Scientist: The target is thioredoxin from Halarchaeum: MAEREPDEIESLRAKRREDLIETAEAPSTPDDPVYVNSQSELEEAVGEYDVVLVDFYADWCGPCRMLEPVLESLATKTDAAVVKVDIEQNQPLATQYGVQGIPNVVVFANGEPVERVVGVRDEDYYANLVSEAGR

The starting nanobody, numbered sequentially along its chain, is: DVQLVESGGGLVQPGGSLRLSCAASGDGTGIIKMGWYRQAPGKQRELVATIPRSEPNSYADSVKGRFTISRDNAKNTVYLQMNSLRPEDTAVYYCNAYRERDPYYHDFYWGQGTLVTVSS

Predicted structure:
Amino acid sequence: MAEREPDEIESLRAKRREDLIETAEAPSTPDDPVYVNSQSELEEAVGEYDVVLVDFYADWCGPCRMLEPVLESLATKTDAAVVKVDIEQNQPLATQYGVQGIPNVVVFANGEPVERVVGVRDEDYYANLVSEAGR
Amino acid sequence: DVQLVESGGGLVQPGGSLRLSCAASGDGTGIIKMGWYRQAPGKQRELVATIPRSEPNSYADSVKGRFTISRDNAKNTVYLQMNSLRPEDTAVYYCNAYRERDPYYHDFYWGQGTLVTVSS
């Protein structure tokens, strides 16, 4: 169990408001998914944005392909960034986050995992999680 | 659940050959892809070869032309034929399997690994 135990609604006690002199607000989130291939790339991506949906996937995975349009919609309609991790190329990363099957979406809030979604769900399901994580 | 048991590892000279086996037992219904990974000392686990149910096999560039993945469905066993072995092929070799759990989710399983040492 490498990730945090998700709470019912919130886990944002650790959001540090260090005074990074440059800005007090998160950057605009990308409309397109960000693909990462290392721990350092993942850590950079989840730390850069307030809410990040990390999608652990594989190209041959039918349910993962069903999820793609849902995540694309969320990236344009919400403030969440979408990050994708190919589990065949990134087995250590998948293991670190306890991924035992795909699709597996881990919701990050302010650099910390706060929720996990196993399997494909409706867009509204993810949208609610994004809204809760952004509070 | 699925259990995977690798065998066939051992000590071999450069230029030699080995055949690894991965026997699947338990509820193997719905296995859609199997593969071999390897992990050399001090390095991260890397993909070596995959054998999907209905797609072409695939290989890492470092093993193309030397390694062949194959399957015997009657025995629920996947093989990795390793020819022209080199010292850099020394690693623990792991088998894995991906199973369609339902239309919305696939799970996967790992074996315990079998050691291959290529040394003169």

Colleague: All structures and effects here come from computer predictions, and nothing is measured in a lab.

Scientist: Does His106→Leu, in the binder's CDR3, help or hurt?

Colleague: It is predicted to help, so this mutant becomes the incumbent, the design to beat. Leucine keeps histidine's contacts with the target's Trp60 and Cys61 and its backbone hydrogen bond to Ile102, while its side chain trades Pro63 for Ile102. It probably fits this largely nonpolar patch better.

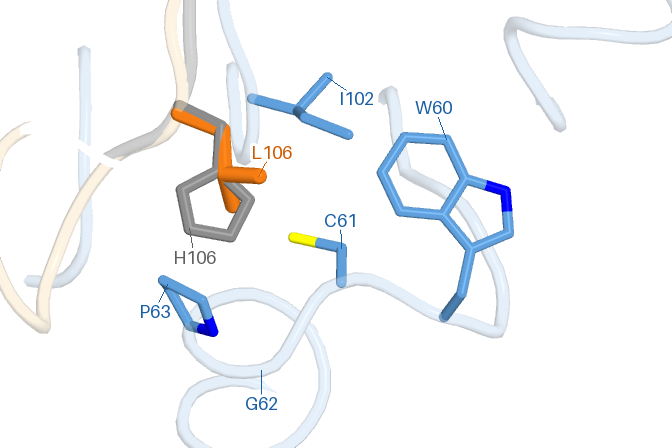
His106→Leu beside Trp60, Cys61, Pro63 and Ile102, with the old side chain gray, the new one orange and target residues blue. These views use one predicted model apiece and draw its polar contacts as dashes; the discussion ignores those that don't recur across predictions.

Scientist: After Phe108→Gly, also in CDR3, does binding go down?

Colleague: No, predicted binding goes up, and the edit is kept. The ring's contacts with the target's Ile87 and Val99 through Ile102 disappear, but the backbone hydrogen bond to Gln100 stays and that link is reinforced. Elsewhere, the binder's Leu47, Pro52 and Tyr98 now reach the target's Glu88, Trp60 and Ile102, respectively. Removing bulk may let the whole binder settle closer.

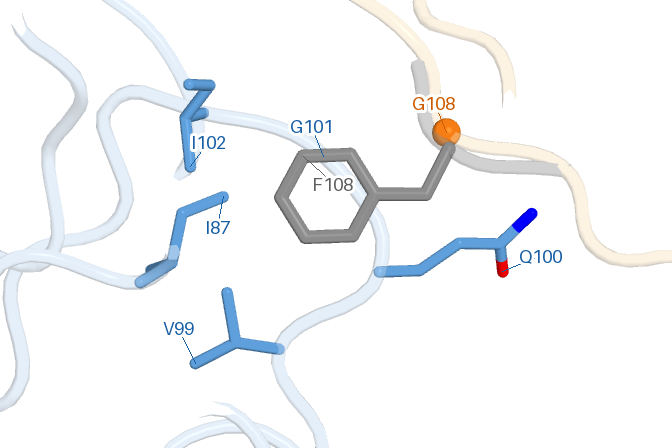
Phe108→Gly near the target's Ile87, Gln100 and Ile102.

Scientist: With Ile32→Phe in CDR1, plus Asp107→Ile and Gly108→Ile in CDR3, is the mutant a worse binder than the incumbent?

Colleague: Yes, it is predicted to bind worse, and we drop it. Position 32 still meets the target's Trp60, and 107 still only grazes Gln100 and Gly101. Ile108 lies against those two, and the binder's Arg45 reaches the target's Gln91, but the contacts gained with Gly108 vanish. Renewed bulk at 108 is a plausible cause, though the edits aren't separated.

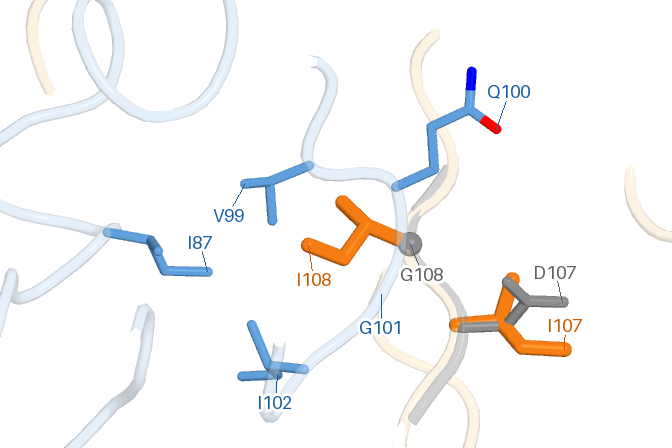
Gly108→Ile and Asp107→Ile near the target's Gln100 and Gly101.

Scientist: After Ser58→Arg in CDR2, how well does it bind?

Colleague: Probably about as well as before, so serine stays. It has no stable contact, whereas arginine forms salt bridges with the target's Asp86 and Glu88 and touches Gln89. The binder's Thr50 also gains a hydrogen bond to that Glu88. Perhaps the cost of pulling these charges from water cancels the gain.

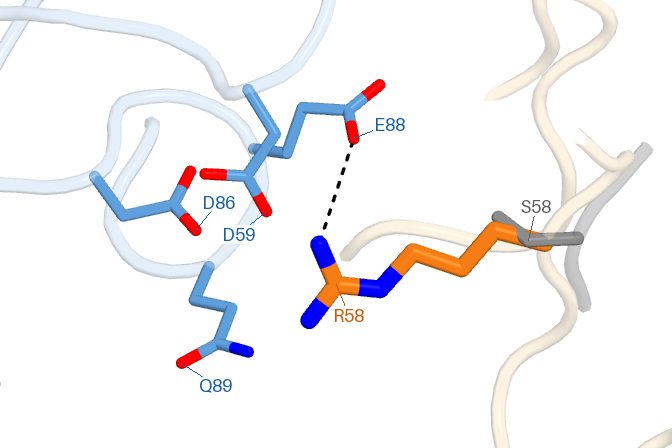
Ser58→Arg near the target's Asp86, Glu88 and Gln89.

Scientist: Do Ile32→Val, Tyr105→Leu and Asp107→Val together help or hurt?

Colleague: They help in the prediction, and all three enter the incumbent. Their partners don't change: Val32 meets the target's Trp60, Leu105 in CDR3 covers Gly101, Ile102, Val118 and Gly119, and Val107 brushes Gln100 and Gly101. The binder even loses Leu106's side-chain contact with Ile102 and Gly108's extra bond to Gln100. The contacts don't explain the gain.

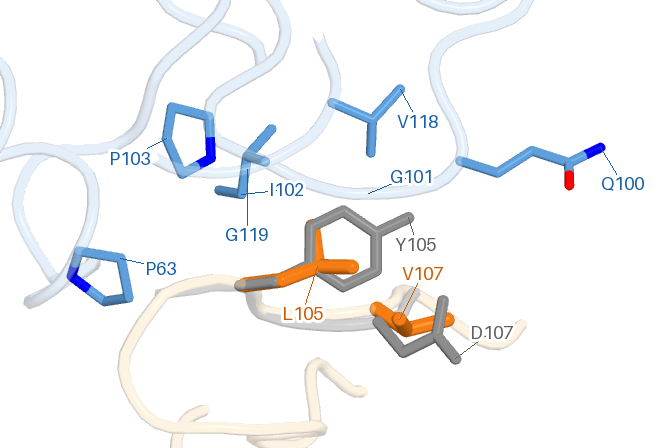
Tyr105→Leu and Asp107→Val near the target's Gln100, Gly101, Ile102 and Val118.

Scientist: If we go back with Leu105→Tyr, does binding fall?

Colleague: No, the modelled binding stays level, and leucine remains. Tyrosine covers the same target residues, Gly101, Ile102, Val118 and Gly119. That suggests the previous gain owes more to Val32, Val107 or both.

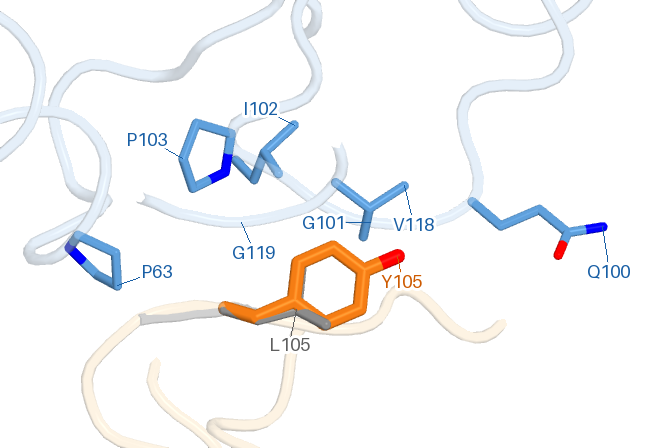
Leu105→Tyr beside the target's Gly101, Ile102, Val118 and Gly119.

Scientist: Does Leu105→Phe make a worse binder than the incumbent?

Colleague: No, it is expected to bind about the same, so we leave it out. Phenylalanine takes over leucine's contacts unchanged. This patch seems to accept a sizeable hydrophobic side chain, whether branched or aromatic.

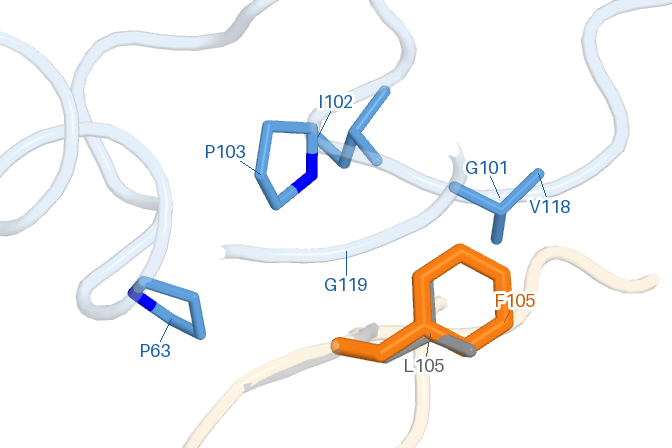
Leu105→Phe beside the target's Ile102, Val118 and Gly119.

Scientist: How well does it bind after Tyr98→Ser in CDR3?

Colleague: Far less well, by the prediction, so tyrosine stays. Its ring spans the target's Trp60, Ile87 and Ile102, while serine holds no lasting contact. The binder also loses the salt bridges from Lys33 to the target's Glu88 and from Glu55 to its Arg65, along with Trp110's contact with its Gln91. I infer that the ring anchors the whole arrangement.

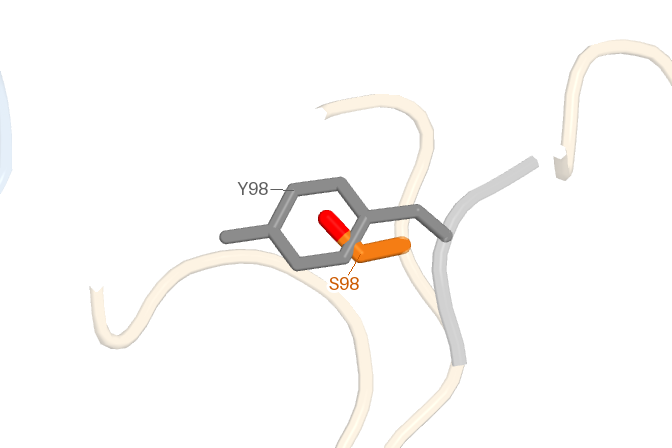
Tyr98→Ser with the old binder laid onto the new pose, and no target residue close enough to draw.

Scientist: Does Glu55→Arg in CDR2 help or hurt?

Colleague: Neither, in the model, and the incumbent stands. Both residues touch the target's Trp60. Glutamate's salt bridge to Arg65 gives way to two positive charges close together, while arginine adds a hydrogen bond to the target's Asp59 backbone. Either the changes offset each other or the bridge matters little.

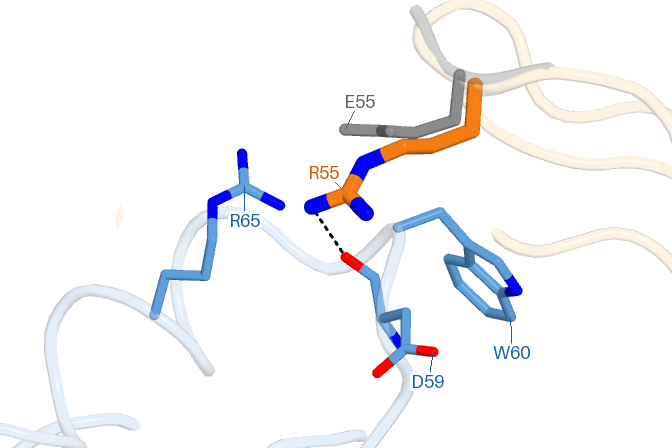
Glu55→Arg near the target's Asp59, Trp60 and Arg65.

Scientist: Does binding drop after Leu106→Ile?

Colleague: Yes, predicted binding drops, so we keep leucine, which in the incumbent touches the target's Trp60, Cys61 and Pro63. Isoleucine retains those and the backbone bond to Ile102, and adds side-chain contact there. However, the binder's Leu47 loses the target's Glu88, and its Pro52 and Glu55 lose Trp60. Branching right next to the backbone may shift how the binder sits.

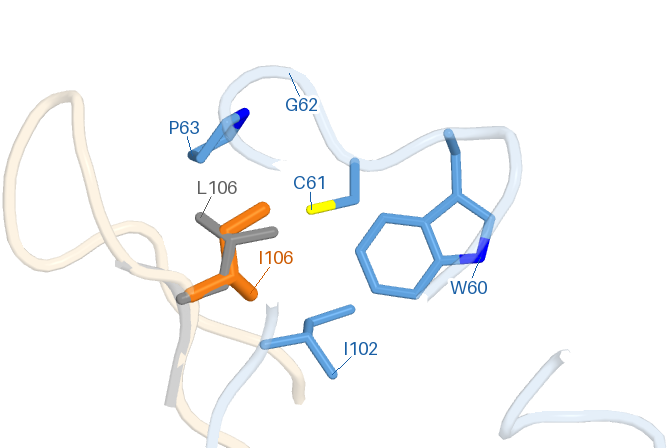
Leu106→Ile beside the target's Trp60, Cys61, Pro63 and Ile102.

Scientist: Is the Leu106→Tyr mutant a worse binder than the incumbent?

Colleague: No, its computed binding is about the same, and leucine stays. Tyrosine preserves the contacts with the target's Trp60, Cys61 and Pro63 and the backbone bond to Ile102. Since a larger residue fits, isoleucine's trouble is probably its shape.

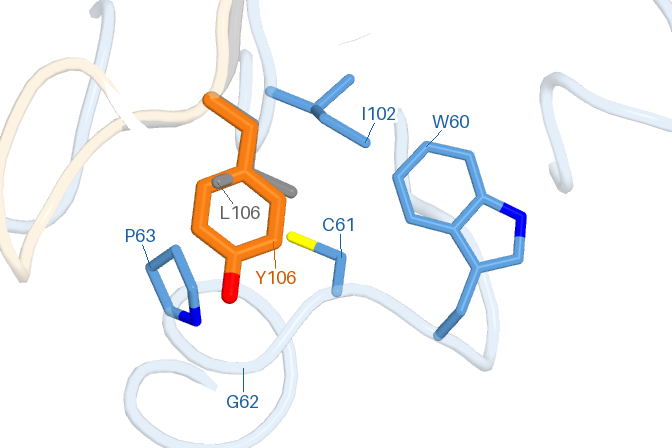
Leu106→Tyr beside the target's Trp60, Cys61, Pro63 and Ile102.

Scientist: After Tyr98→Glu, Leu105→Val and Leu106→Ile, how well does it bind?

Colleague: Probably far less well, and we discard it. The model finds no reliable placement for the binder, so I can't describe new contacts. The edits put a charge where a ring meets the target's Trp60, Ile87 and Ile102, shorten the side chain over its Val118, and repeat the unfavorable Ile106. Losing Tyr98 is a likely contributor, but its share is unknown.

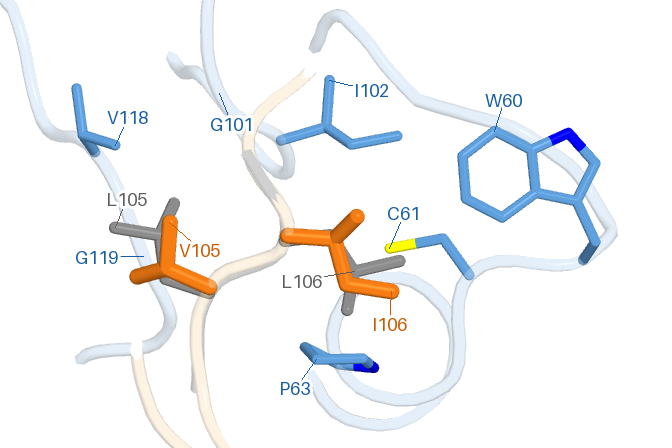
Leu106→Ile and Leu105→Val with the target's Trp60, Cys61, Ile102 and Val118.

Scientist: Does Tyr104→Ser in CDR3 help or hurt?

Colleague: Neither, as predicted, so tyrosine remains. Serine gives up the target's Met66 but still touches Val120 and keeps the backbone hydrogen bond to it. That bond needs no particular side chain, which may be why the ring is dispensable here.

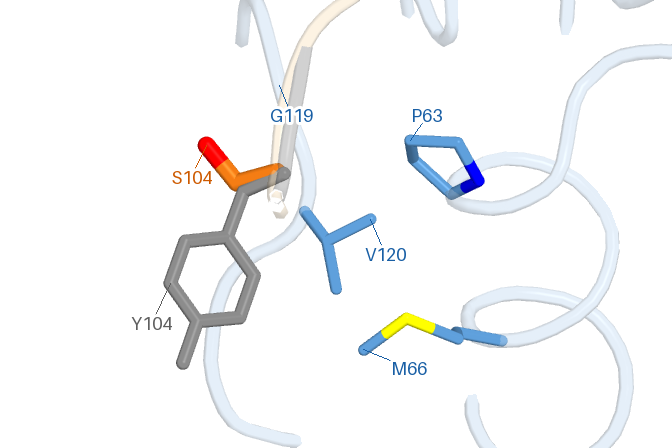
Tyr104→Ser near the target's Met66 and Val120.

Scientist: Does binding weaken with Glu55→Ala?

Colleague: No, it holds level in the prediction, and the incumbent is unchanged. Alanine loses both the contact with the target's Trp60 and the salt bridge to Arg65, with nothing in their place. So that bridge apparently contributes little.

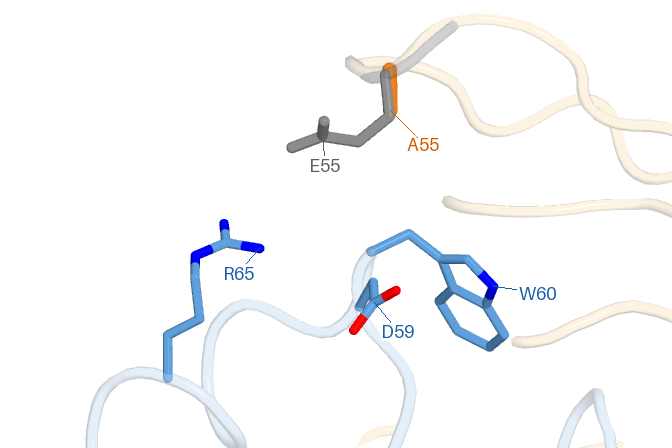
Glu55→Ala near the target's Trp60 and Arg65.

Scientist: Does Glu55→Gly leave it a worse binder than the incumbent?

Colleague: No, it is modelled to bind about the same, and we pass over it. Glycine loses the same contacts as alanine, and the binder's Pro52 also leaves the target's Trp60. Even with no side chain, position 55 makes little difference.

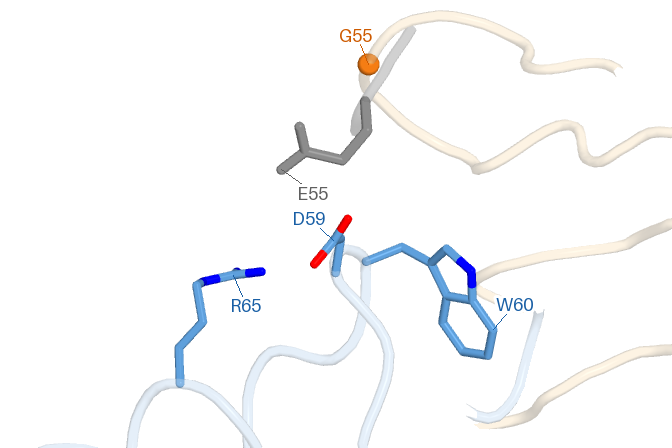
Glu55→Gly near the target's Asp59, Trp60 and Arg65.

Scientist: How well does it bind with Tyr98→Asn, Tyr104→Lys and Leu106→Arg?

Colleague: Probably far less well, so none of these is kept. There is no trustworthy docked arrangement to read contacts from. The mutant removes the ring that meets the target's Trp60, Ile87 and Ile102, and puts positive charges at positions that face its nonpolar Met66, Val120 and Pro63. The result fits a need for Tyr98, though Arg106 or Lys104 could contribute.

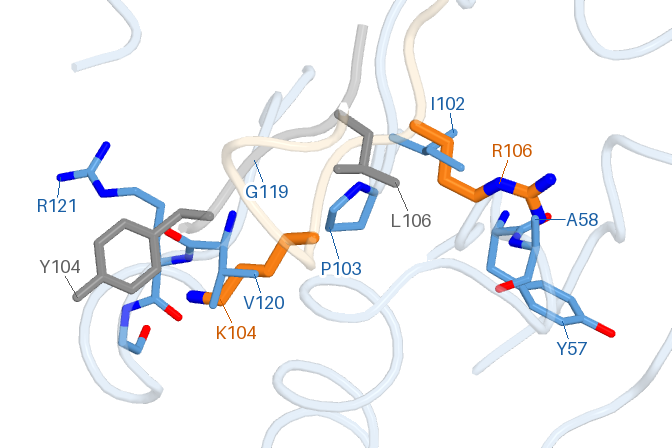
Leu106→Arg and Tyr104→Lys laid onto the earlier design's pose, near the target's Ile102, Val120 and Arg121.

Scientist: Do Lys33→Trp in CDR1, Tyr104→Glu and Gly108→Ala help or hurt?

Colleague: Neither, in predicted terms, so the incumbent stays. Trp33 still meets the target's Trp60 and replaces lysine's salt bridge to Glu88 with a hydrogen bond and close contact. Glu104 loses the target's Met66 but keeps its backbone bond to Val120, and Ala108 keeps its own to Gln100 while resting against it. The binder's Tyr37 gains a bond to the target's Glu88 backbone, while Pro52 and Glu55 lose their contacts. Gains and losses may balance.

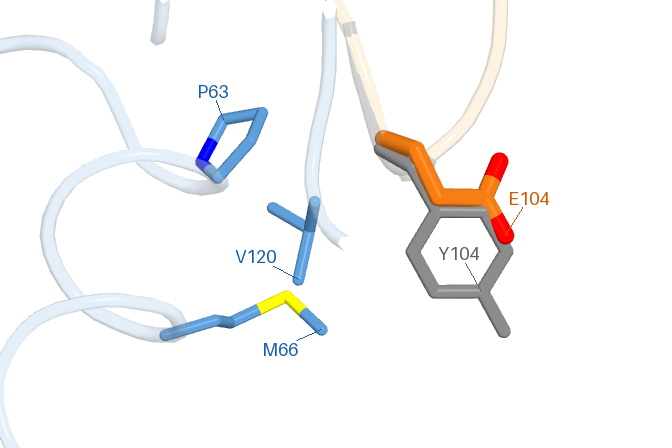
Tyr104→Glu near the target's Pro63, Met66 and Val120.

Scientist: Which design comes out best overall?

Colleague: The incumbent carrying Ile32→Val, Tyr105→Leu, His106→Leu, Asp107→Val and Phe108→Gly. It is predicted to bind far better than the start, with a confidently modelled interface.

Its sequence is: DVQLVESGGGLVQPGGSLRLSCAASGDGTGIVKMGWYRQAPGKQRELVATIPRSEPNSYADSVKGRFTISRDNAKNTVYLQMNSLRPEDTAVYYCNAYRERDPYLLVGYWGQGTLVTVSS

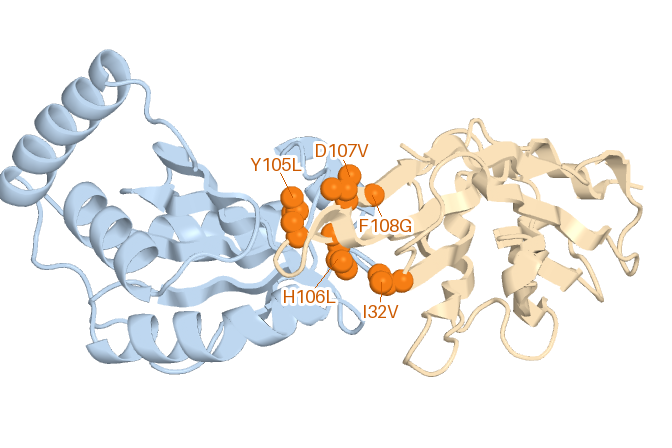
The whole final complex, with the target pale blue, the binder pale orange and side chains that differ from the start as orange spheres.

Scientist: So what does this target want from a binder?

Colleague: The predictions favor nonpolar cover for the target's Trp60 and Ile102, with CDR3 backbone hydrogen bonds to its Gln100, Ile102 and Val120. On the binder, they favor keeping the aromatic Tyr98, since every mutant lacking it fares far worse. Position 106 suits leucine or tyrosine, and 105 takes leucine, phenylalanine or tyrosine. Position 108 does best small, with glycine favored and alanine tolerated in one combination. Valines at 32 and 107 belong to a favorable set, though neither is tested alone.

Around that core, the binder's Val32, Lys33 and Pro52 meet the target's Trp60, while framework residues Tyr37, Gln44, Leu47 and Trp110 cover its Glu88, Gln91 and Pro92. Binder positions 55 and 104 tolerate quite different side chains, and salt bridges from 55 or 58 bring no clear benefit. The predictions argue against a small polar or charged residue at 98, isoleucine or histidine at 106, and bulk at 108.